The most distinctive feature of this binding site is an arginine on a β-strand, surrounded by greasy and aromatic side chains, with further arginines nearby. It belongs to a TonB family protein from Cellulophaga, and the sequence below may be one domain of it. The binder is a nanobody, a small single-domain antibody that touches its target mainly through three loops, CDR1 to CDR3. Nothing here was measured: structures and outcomes alike are computed, and however plausible the effects look, they remain predictions.

Target sequence: MLYNHTMKKIYVLALLFLAFQNVATAQQETIIEEIEIREVEDVEEMTEIPFSVLDIAPLFPGCENDSSEDKKDCFQQKIFDHISANFIYPEEAKKNNIQGRVFSRFIIDGTGKITNITVRGPHELLENEAKRITALIPNMLEPGQHGGEIVRTLYSIPLTFKL

Starting nanobody: EVQLVESGGGLVQPGGSLRLSCAASGVTVSDGTMGWFRQAPGKGREFVATHSNIFGRGRTNYADSVKGRFTISRDNAGNSVYLQMNSLRAEDTAVYYCLFVPFEEGDPFSLVPYWGQGTQVTVSS

Folding the sequences together gives this model.
């Protein structure tokens, strides 16, 4: 029940806590637990701003030569083109007349990488396809910015499956 | 029609507290990202805080300049979002705007941000 007091007769964990508190024995386990907690908290503390209110949109590959104002439009067009080029209606969903709208949401991080892909829709078969298409989106050449600072960009893509 | 109405602004001394409210109509606050931006005279709109349901749970995000002092919260029953501002400083003086960005329903081309009218916060001794 107590991780910080785990005394394994077999291992004889070095005692807990130390430096500031925890046992560093089997230390991997204790250290890993602290590291995981800190990493999650750090990620959740990063500034995230919705795409629609950004000062400067992330630079989608192929939008390099557009003006900064046009880069938002170019980004959205590239997303639309990406969905159109990669869309495959799942055969099993087609057979069973499974239709509906799936929302795919993700973060473009401070390096321009696509992360935190989450999908929500009426059926797992459609959600799996939406996730696949989203995972194929290329990383951005540059991250989004707001107020002169690099920020994480929140974006949502609706995908409609209709026969 | 979507409306966001801010309230709770005013004049306060440094170190004081204020609670801003944003009442929404025409949208459901749990169906998108709610947030607060602020604008001081002669400056652009600065990000303050957001509350989003994107990953199945509410997530909050704060500008570094307000972390630990401001708290965003949501009242689904009252269809409102709040900003509790503590330990206020002169540099927090600004017009505070409520923001809503929908994530579900409707035409994908209608993902336009909705803004409130703003409420003035003045921190002065």
């Amino acid at each position: 029940m107590l991780y910080n007091h785990t005394m394994k007769k077999i291992y004889v964990l070095a005692l807990l806590f130390l430096a500031f508190q925890n046992v560093a024995t089997a230390q991997q386990e204790t250290i890993i637990e602290e590291i995981e907690i800190r990493e999650v908290e750090d990620v959740e503390e990063m500034t995230e701003i919705p795409f629609s209110v950004l000062d400067i949109a992330p630079l989608f590959p192929g939008c390099e030569n557009d003006s900064s104002e046009d880069k938002k439009d170019c980004f959205q067009q590239k997303i639309f083109d990406h969905i159109s080029a990669n869309f495959i209606y799942p055969e099993e969903a087609k057979k069973n007349n499974i239709q509906g709208r799936v929302f795919s949401r993700f973060i473009i991080d401070g390096t321009g990488k696509i992360t935190n892909i989450t999908v929500r829709g009426p059926h797992e078969l459609l959600e799996n396809e939406a996730k696949r298409i989203t995972a194929l989106i290329p990383n951005m050449l540059e991250p989004g910015q707001h107020g002169g600072e690099i920020v994480r960009t929140l974006y949502s893509i609706p995908l409609t499956f209709k026969l | 029609e979507v409306q966001l109405v801010e309230s709770g602004g005013g004049l306060v001394q440094p170190g004081g507290s204020l609670r801003l409210s944003c009442a929404a109509s025409g949208v459901t606050v749990s169906d998108g990202t709610m947030g607060w931006f602020r604008q001081a005279p002669g400056k652009g709109r600065e990000f303050v805080a957001t509350h989003s349901n994107i990953f199945g749970r509410g997530r909050t995000n704060y500008a570094d300049s307000v972390k630990g002092r401001f708290t965003i919260s949501r009242d689904n029953a009252g269809n409102s979002v709040y900003l509790q501002m503590n330990s206020l400083r002169a540099e927090d003086t600004a017009v505070y705007y409520c923001l809503f960005v929908p994530f579900e329903e409707g035409d994908p081309f209608s993902l336009v941000p909705y803004w409130g009218q703003g409420t003035q916060v003045t921190v002065s001794s």

Residues are numbered sequentially along each chain. The central arginine is the target's R105. Around it lie the target's F103, I107, T118, R120 and L154, with R101 a little further off. In the starting design, the binder's I54 (CDR2) and F103 (CDR3) packed against R105. To one side, the binder's R59 formed a salt bridge with the target's E48, while L99, V101, P113 and the framework residues F37 and W115 covered a greasy patch that included P50 and V53. Each candidate below carried one or more mutations and was compared with the incumbent, the best design so far.

The first candidate was I54W/F55E/P108F, and it was predicted to bind about as well as the incumbent, which stayed in place. In CDR2, I54 had packed on the target's R105; W54 spread over R105, I107, L154, Y155 and S156. F55 had packed on T118, whereas E55 hydrogen-bonded to N116. In CDR3, P108 had no steady contact and F108 only grazed P158. The pose shifted, bringing the binder's E104 and D107 into salt bridges with R120 and R101 but losing R45's backbone hydrogen bond to H146. Gains and losses may have roughly cancelled.

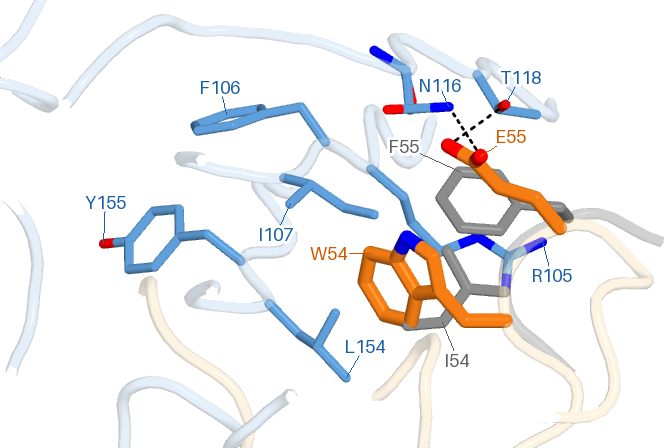
I54W and F55E near the target's R105, L154 and N116, with the old side chains gray, the new ones orange and the target's residues blue. Only one of the repeated predictions is pictured each time, with dashes for its possible hydrogen bonds; the text follows the consensus of the predictions, so the two can differ.

Next came V101M/G106E, both in CDR3. This candidate was predicted to impair binding severely, so the incumbent stayed. V101 had packed on the target's P50, while G106 had touched nothing steadily. The model gave no trustworthy placement for the new side chains. The longer methionine may have fitted poorly against P50, but the pair was not separated.

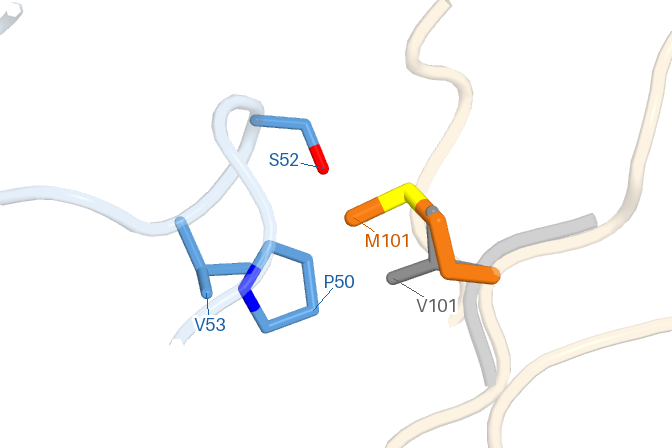
V101M laid onto the earlier design's pose, near the target's P50, S52 and V53.

V101 changed again in V101I/E105Q, and computed binding went down sharply; the incumbent was kept. E105, also in CDR3, had just brushed the target's F103, and glutamine removed its negative charge. Again no reliable pose emerged. Isoleucine is only slightly larger than valine and just as greasy, so a tight fit at P50 is possible, though E105Q may have contributed.

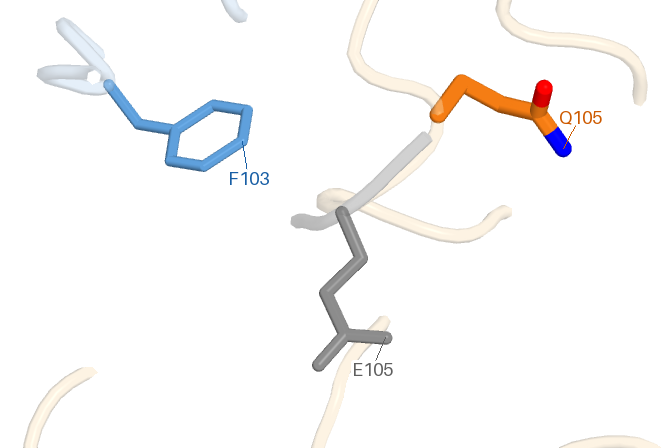
E105Q laid onto the earlier design's pose, near the target's F103.

The candidate I54W/G106D/L111Q was predicted to improve binding, and it became the new incumbent. W54 packed on the target's R105, F106, I107 and T118, where I54 had reached only R105. D106 formed a salt bridge with R101, a pairing glycine could not offer. L111 had skimmed S52 and S156; Q111 packed on Y155, and its side chain hydrogen-bonded to the backbone of S156. The pose shifted too, and the binder's F109 now packed on Q77. Broader aromatic packing and a new pair of opposite charges plausibly helped, but no single mutation can claim the gain.

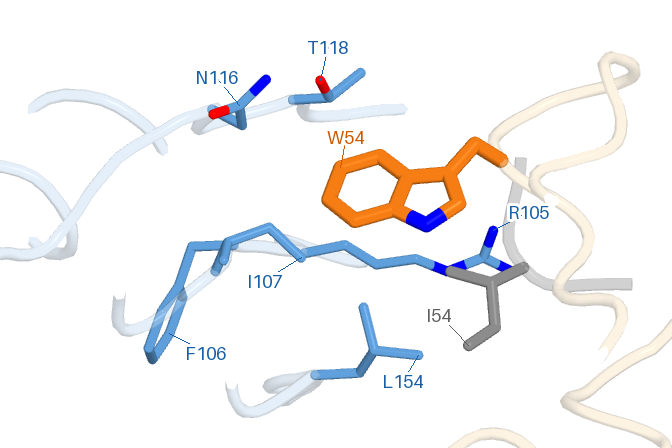
I54W in CDR2, near the target's R105, F106, I107 and T118.

F55R/E105D followed, and predicted affinity decreased greatly, leaving the incumbent unchanged. In the incumbent's pose, F55 packed on the target's F103, R105, T118, V119 and R120, and its backbone hydrogen-bonded to R120. E105's backbone bonded to R101. The variant had no dependable pose. A likely problem is that R55 placed a positive charge beside two target arginines; E105D at least preserved its charge.

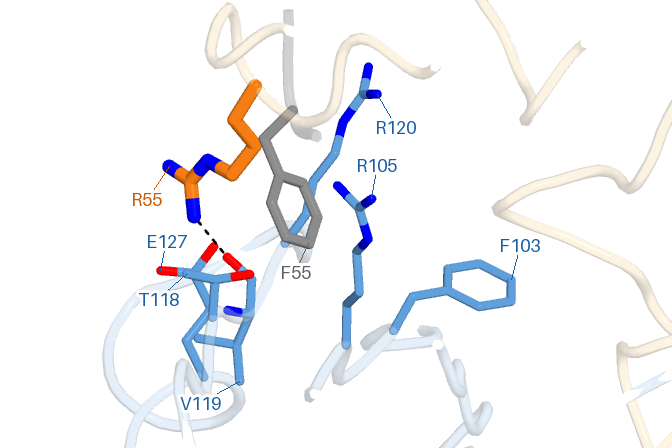
F55R in CDR2, near the target's F103, R105, T118 and R120.

With F55D/E104T, position 55 received the opposite charge, and the candidate was predicted to weaken binding. The incumbent remained. D55 merely brushed R105 and R120, abandoning most of the phenylalanine's packing. In CDR3, E104 had lightly touched the target's F103, while T104 packed on F103 and P158. The binder's N61 also gained a hydrogen bond to E48. Aspartate's charge suits arginines, but it is probably too small to replace the aromatic ring's contacts.

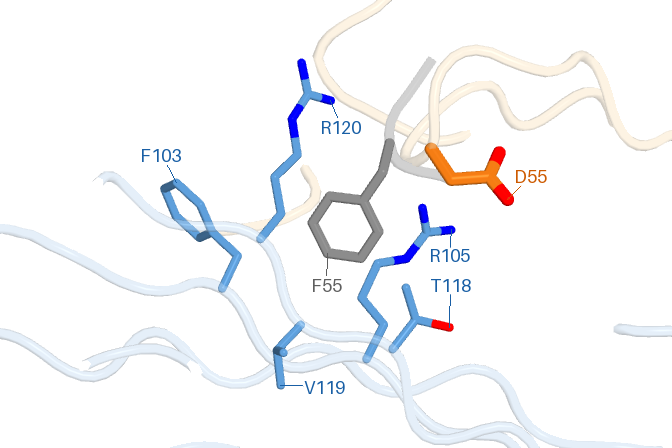
F55D in CDR2, near the target's F103, R105, T118 and R120.

S52E/E105S was predicted to boost binding by a large margin, and it became the incumbent. S52, in CDR2, had only skimmed the target's L154; E52 packed on L154 and formed a salt bridge with R105. In CDR3, E105's backbone hydrogen bond to R101 gave way to a passing touch by S105. The binder also lost T33's packing on P50 and F103's packing on R105. The new pairing of opposite charges at R105 is the likeliest reason for the gain, although E105S was not tested apart from it.

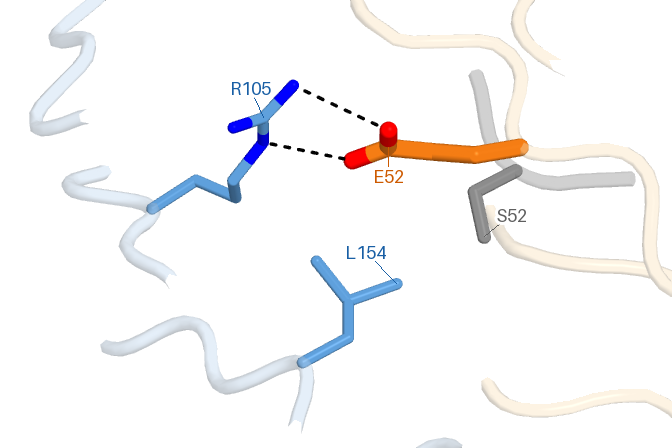
S52E in CDR2, near the target's R105 and L154.

For R59K/F109I, computed binding stayed about level, and the incumbent was retained. R59, in CDR2, had a salt bridge with the target's E48 while sitting near the like-charged R105 and R152. K59 kept the bridge and remained close to R152 only. In CDR3, F109 had packed on Q76, Q77 and F80; I109 kept Q76 and F80. Both mutations preserved the basic character of the side chain, positive in one case and greasy in the other, which fits the flat result.

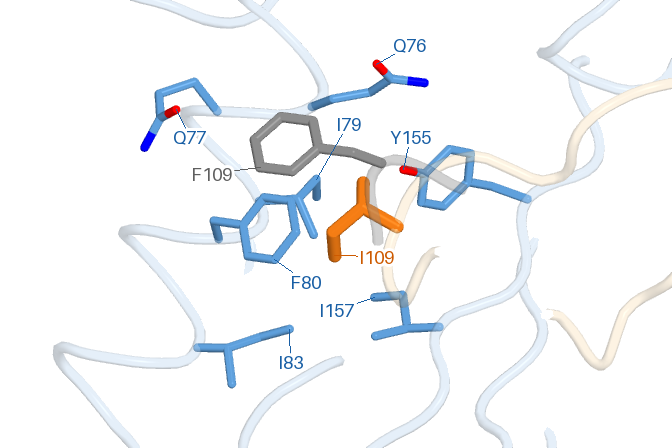
F109I in CDR3, near the target's Q76, Q77 and F80.

F55Y/D106Q was likewise predicted to leave binding nearly unchanged, so the incumbent stayed. F55 had packed on the target's F103 and R120; Y55 kept only R120. D106 no longer had a steady contact in this pose, and Q106 just grazed R101. W54 gained a hydrogen bond to T118. Tyrosine retains an aromatic ring, which may be why the change was tolerated.

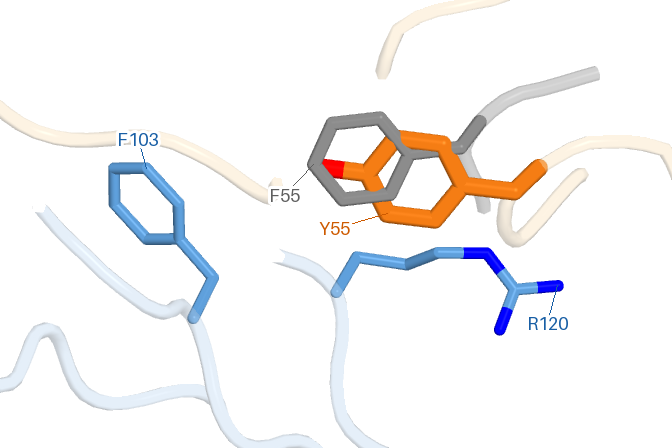
F55Y in CDR2, near the target's F103 and R120.

T33L/E104Q/P108Y also produced no real change in predicted affinity, and the incumbent held. In CDR1, T33 had lightly touched P50 and L154, while L33 packed on P50. E104 had packed on the target's F103, which Q104 only brushed. P108 had no steady contact, but Y108 packed on P158. Elsewhere, the binder's F37 reached I49, and its F103 reached L154 and S156. The contacts do not explain why this extra packing brought no predicted benefit.

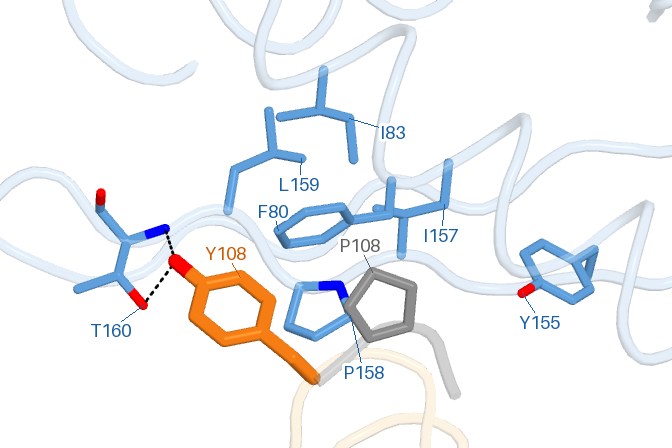
P108Y in CDR3, near the target's P158, F80 and I157.

The next candidate, D106R/Q111L, was predicted to diminish binding drastically; the incumbent survived. Neither D106 nor R106 had a steady contact. Q111 had packed on Y155, with its side chain hydrogen-bonded to the backbone of S156. L111 kept Y155 and made a backbone hydrogen bond to S52, but its greasy side chain could not replace the bond to S156. That loss may have mattered, as may the reversed charge at 106. E52 also lost its packing on L154.

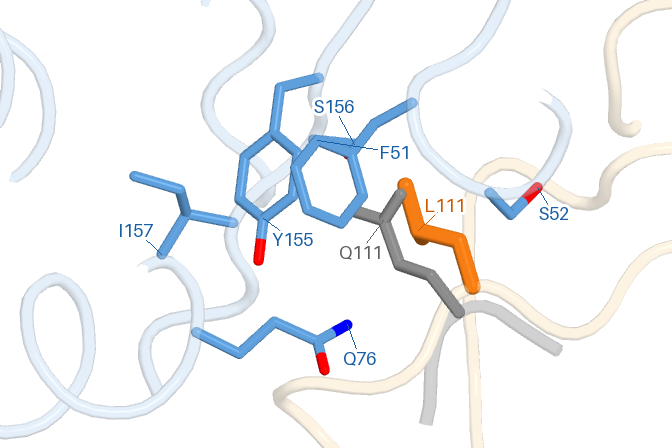
Q111L in CDR3, near the target's S52, Y155 and S156.

W54H/E104L was predicted to impair binding, so the incumbent was not replaced. W54 had packed on the target's F103, R105, T118 and V119. H54 packed on R105 alone and hydrogen-bonded to T118. Both E104 and L104 packed on F103. The binder's F55 gained packing on R105 and T118 and a backbone hydrogen bond to R120, evidently without compensating. Histidine's smaller ring covers less surface, a plausible cause of the decline.

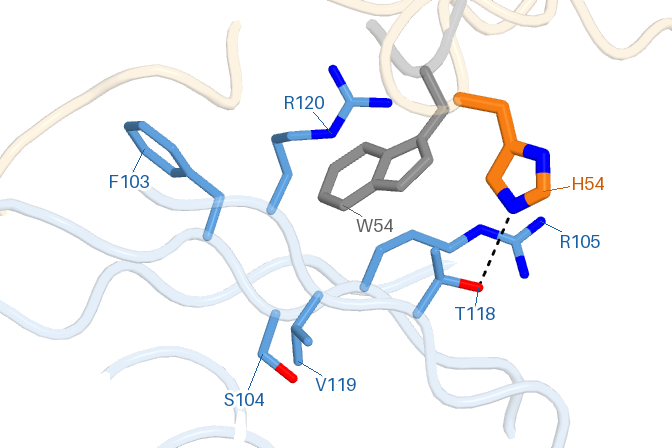
W54H in CDR2, near the target's F103, R105, T118 and V119.

In R57P/D107N, one mutation fell in CDR2 and the other in CDR3. The candidate was predicted to strengthen binding and became the incumbent. Neither position had a steady target contact before or after, so any benefit was indirect. T33 now packed on P50 and hydrogen-bonded to R105, and N53's backbone bonded to R120. Against that, E52 lost its packing on L154, and F55 lost F103 and R120. The contacts do not show which mutation helped, or how.

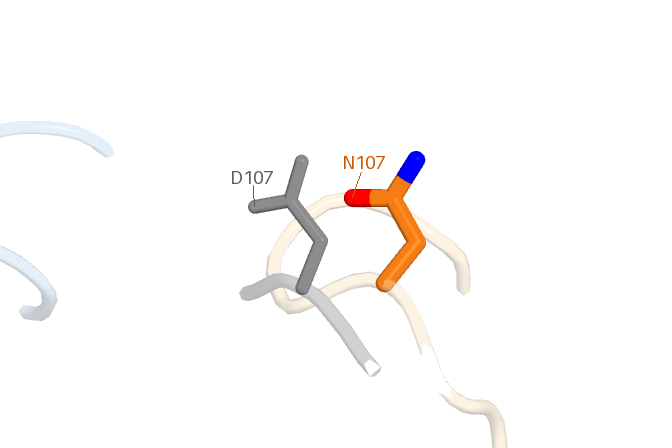
D107N in CDR3, with no target residue close enough to be drawn.

T33E/L99S/F103N was predicted to weaken binding severely, and the incumbent stayed. T33 had packed on P50 and hydrogen-bonded to R105, L99 had packed on V53, and the binder's F103 on R105. No credible pose was found for the variant. Replacing two greasy side chains with small polar ones probably cost packing, though T33E could also have contributed.

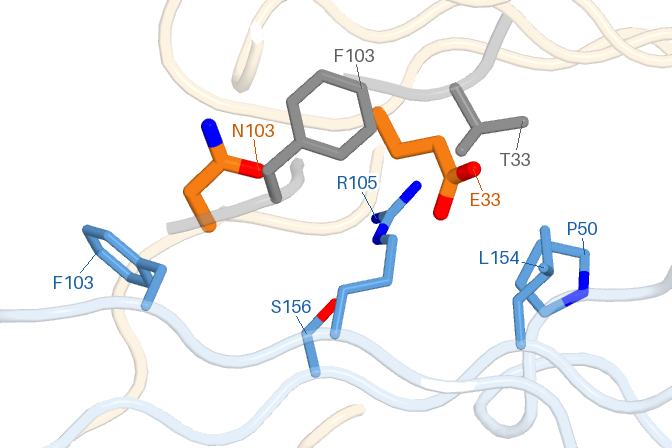
T33E and F103N, near the target's P50, R105 and L154.

T33K/R59N/V101T fared similarly: computed binding dropped steeply, and the incumbent was kept. All three positions had been in contact, T33 with P50 and R105, R59 with E48, and V101 with P50. The variant's placement could not be trusted. Asparagine carries no charge to pair with E48, one likely weakness, but the three mutations cannot be disentangled.

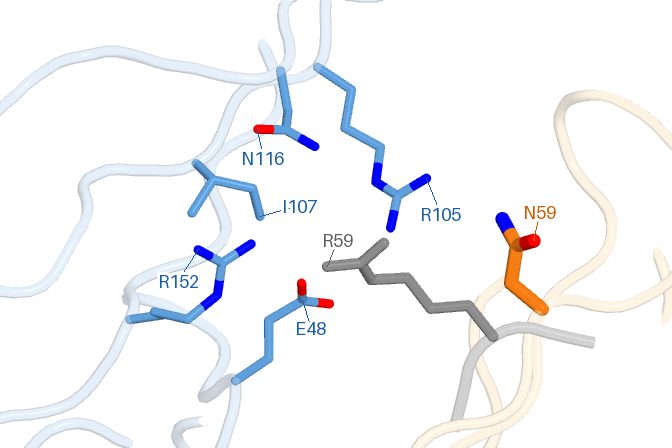
R59N in CDR2, near the target's E48 and R152.

For F103L/E104Q/P108F, all in CDR3, predicted affinity decreased, and the incumbent stood. The binder's F103 had packed on R105; L103 instead made a backbone hydrogen bond to S156. Q104 packed on the target's F103, as E104 had. F108 packed on I79, F80, I83, I157 and P158, where P108 had met only P158. F55 gained contacts with F103, S104 and R120, but T33 and W54 lost theirs with R105, and N53 lost its bond to R120. The extra greasy packing perhaps did not repay the weaker hold on R105.

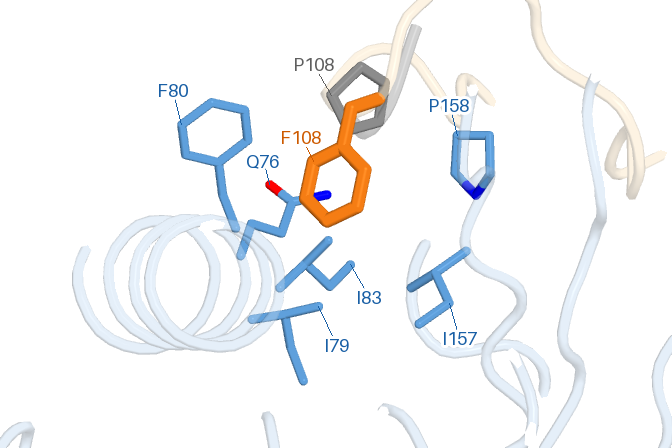
P108F in CDR3, near the target's I79, F80, I83, I157 and P158.

The best design overall was therefore the one carrying R57P/D107N on top of the earlier accepted mutations. It was predicted to bind far better than the starting nanobody.

Final nanobody: EVQLVESGGGLVQPGGSLRLSCAASGVTVSDGTMGWFRQAPGKGREFVATHENWFGPGRTNYADSVKGRFTISRDNAGNSVYLQMNSLRAEDTAVYYCLFVPFESDNPFSQVPYWGQGTQVTVSS

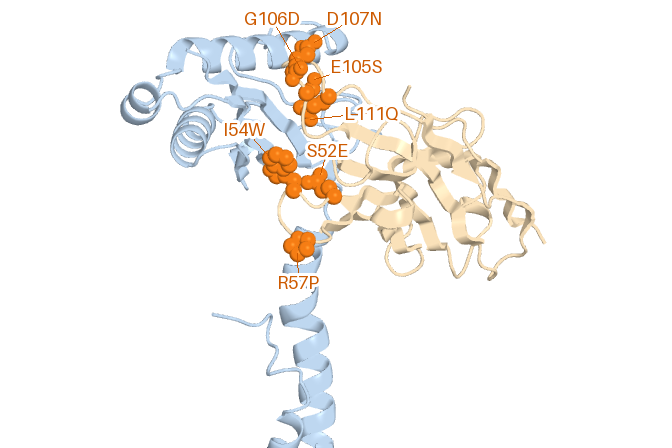
The whole final complex, with the target pale blue, the binder pale orange and the side chains that differ from the start shown as orange spheres.

Taken together, the predictions favor a binder that answers the target's R105 with an acid and surrounds it with aromatic packing. In CDR2, E52 supplies the charge, W54 the broad flat surface, and position 55 an aromatic ring. Tyrosine served there about as well as phenylalanine, and glutamate passed in an earlier pose alongside other changes, but aspartate and arginine both appeared in weaker candidates. Position 59 seems to want a positive charge for E48: lysine was tolerated, while asparagine appeared only in a failed combination.

In CDR3, V101 is best left alone, since methionine, isoleucine and threonine each came with a steep predicted loss, though never tested singly. L99 and F103 probably need to stay greasy, with F103 preferably aromatic. Q111 suits the backbone of S156, and D106 can pair with R101, although glutamine was tolerated at 106. Position 108 accepted larger aromatics without a predicted gain. In CDR1, T33 tolerated leucine, but both charged replacements occurred in failed candidates. Above all, the predictions advise against placing positive charge beside the target's arginines, or trading broad packing around R105 for small polar side chains.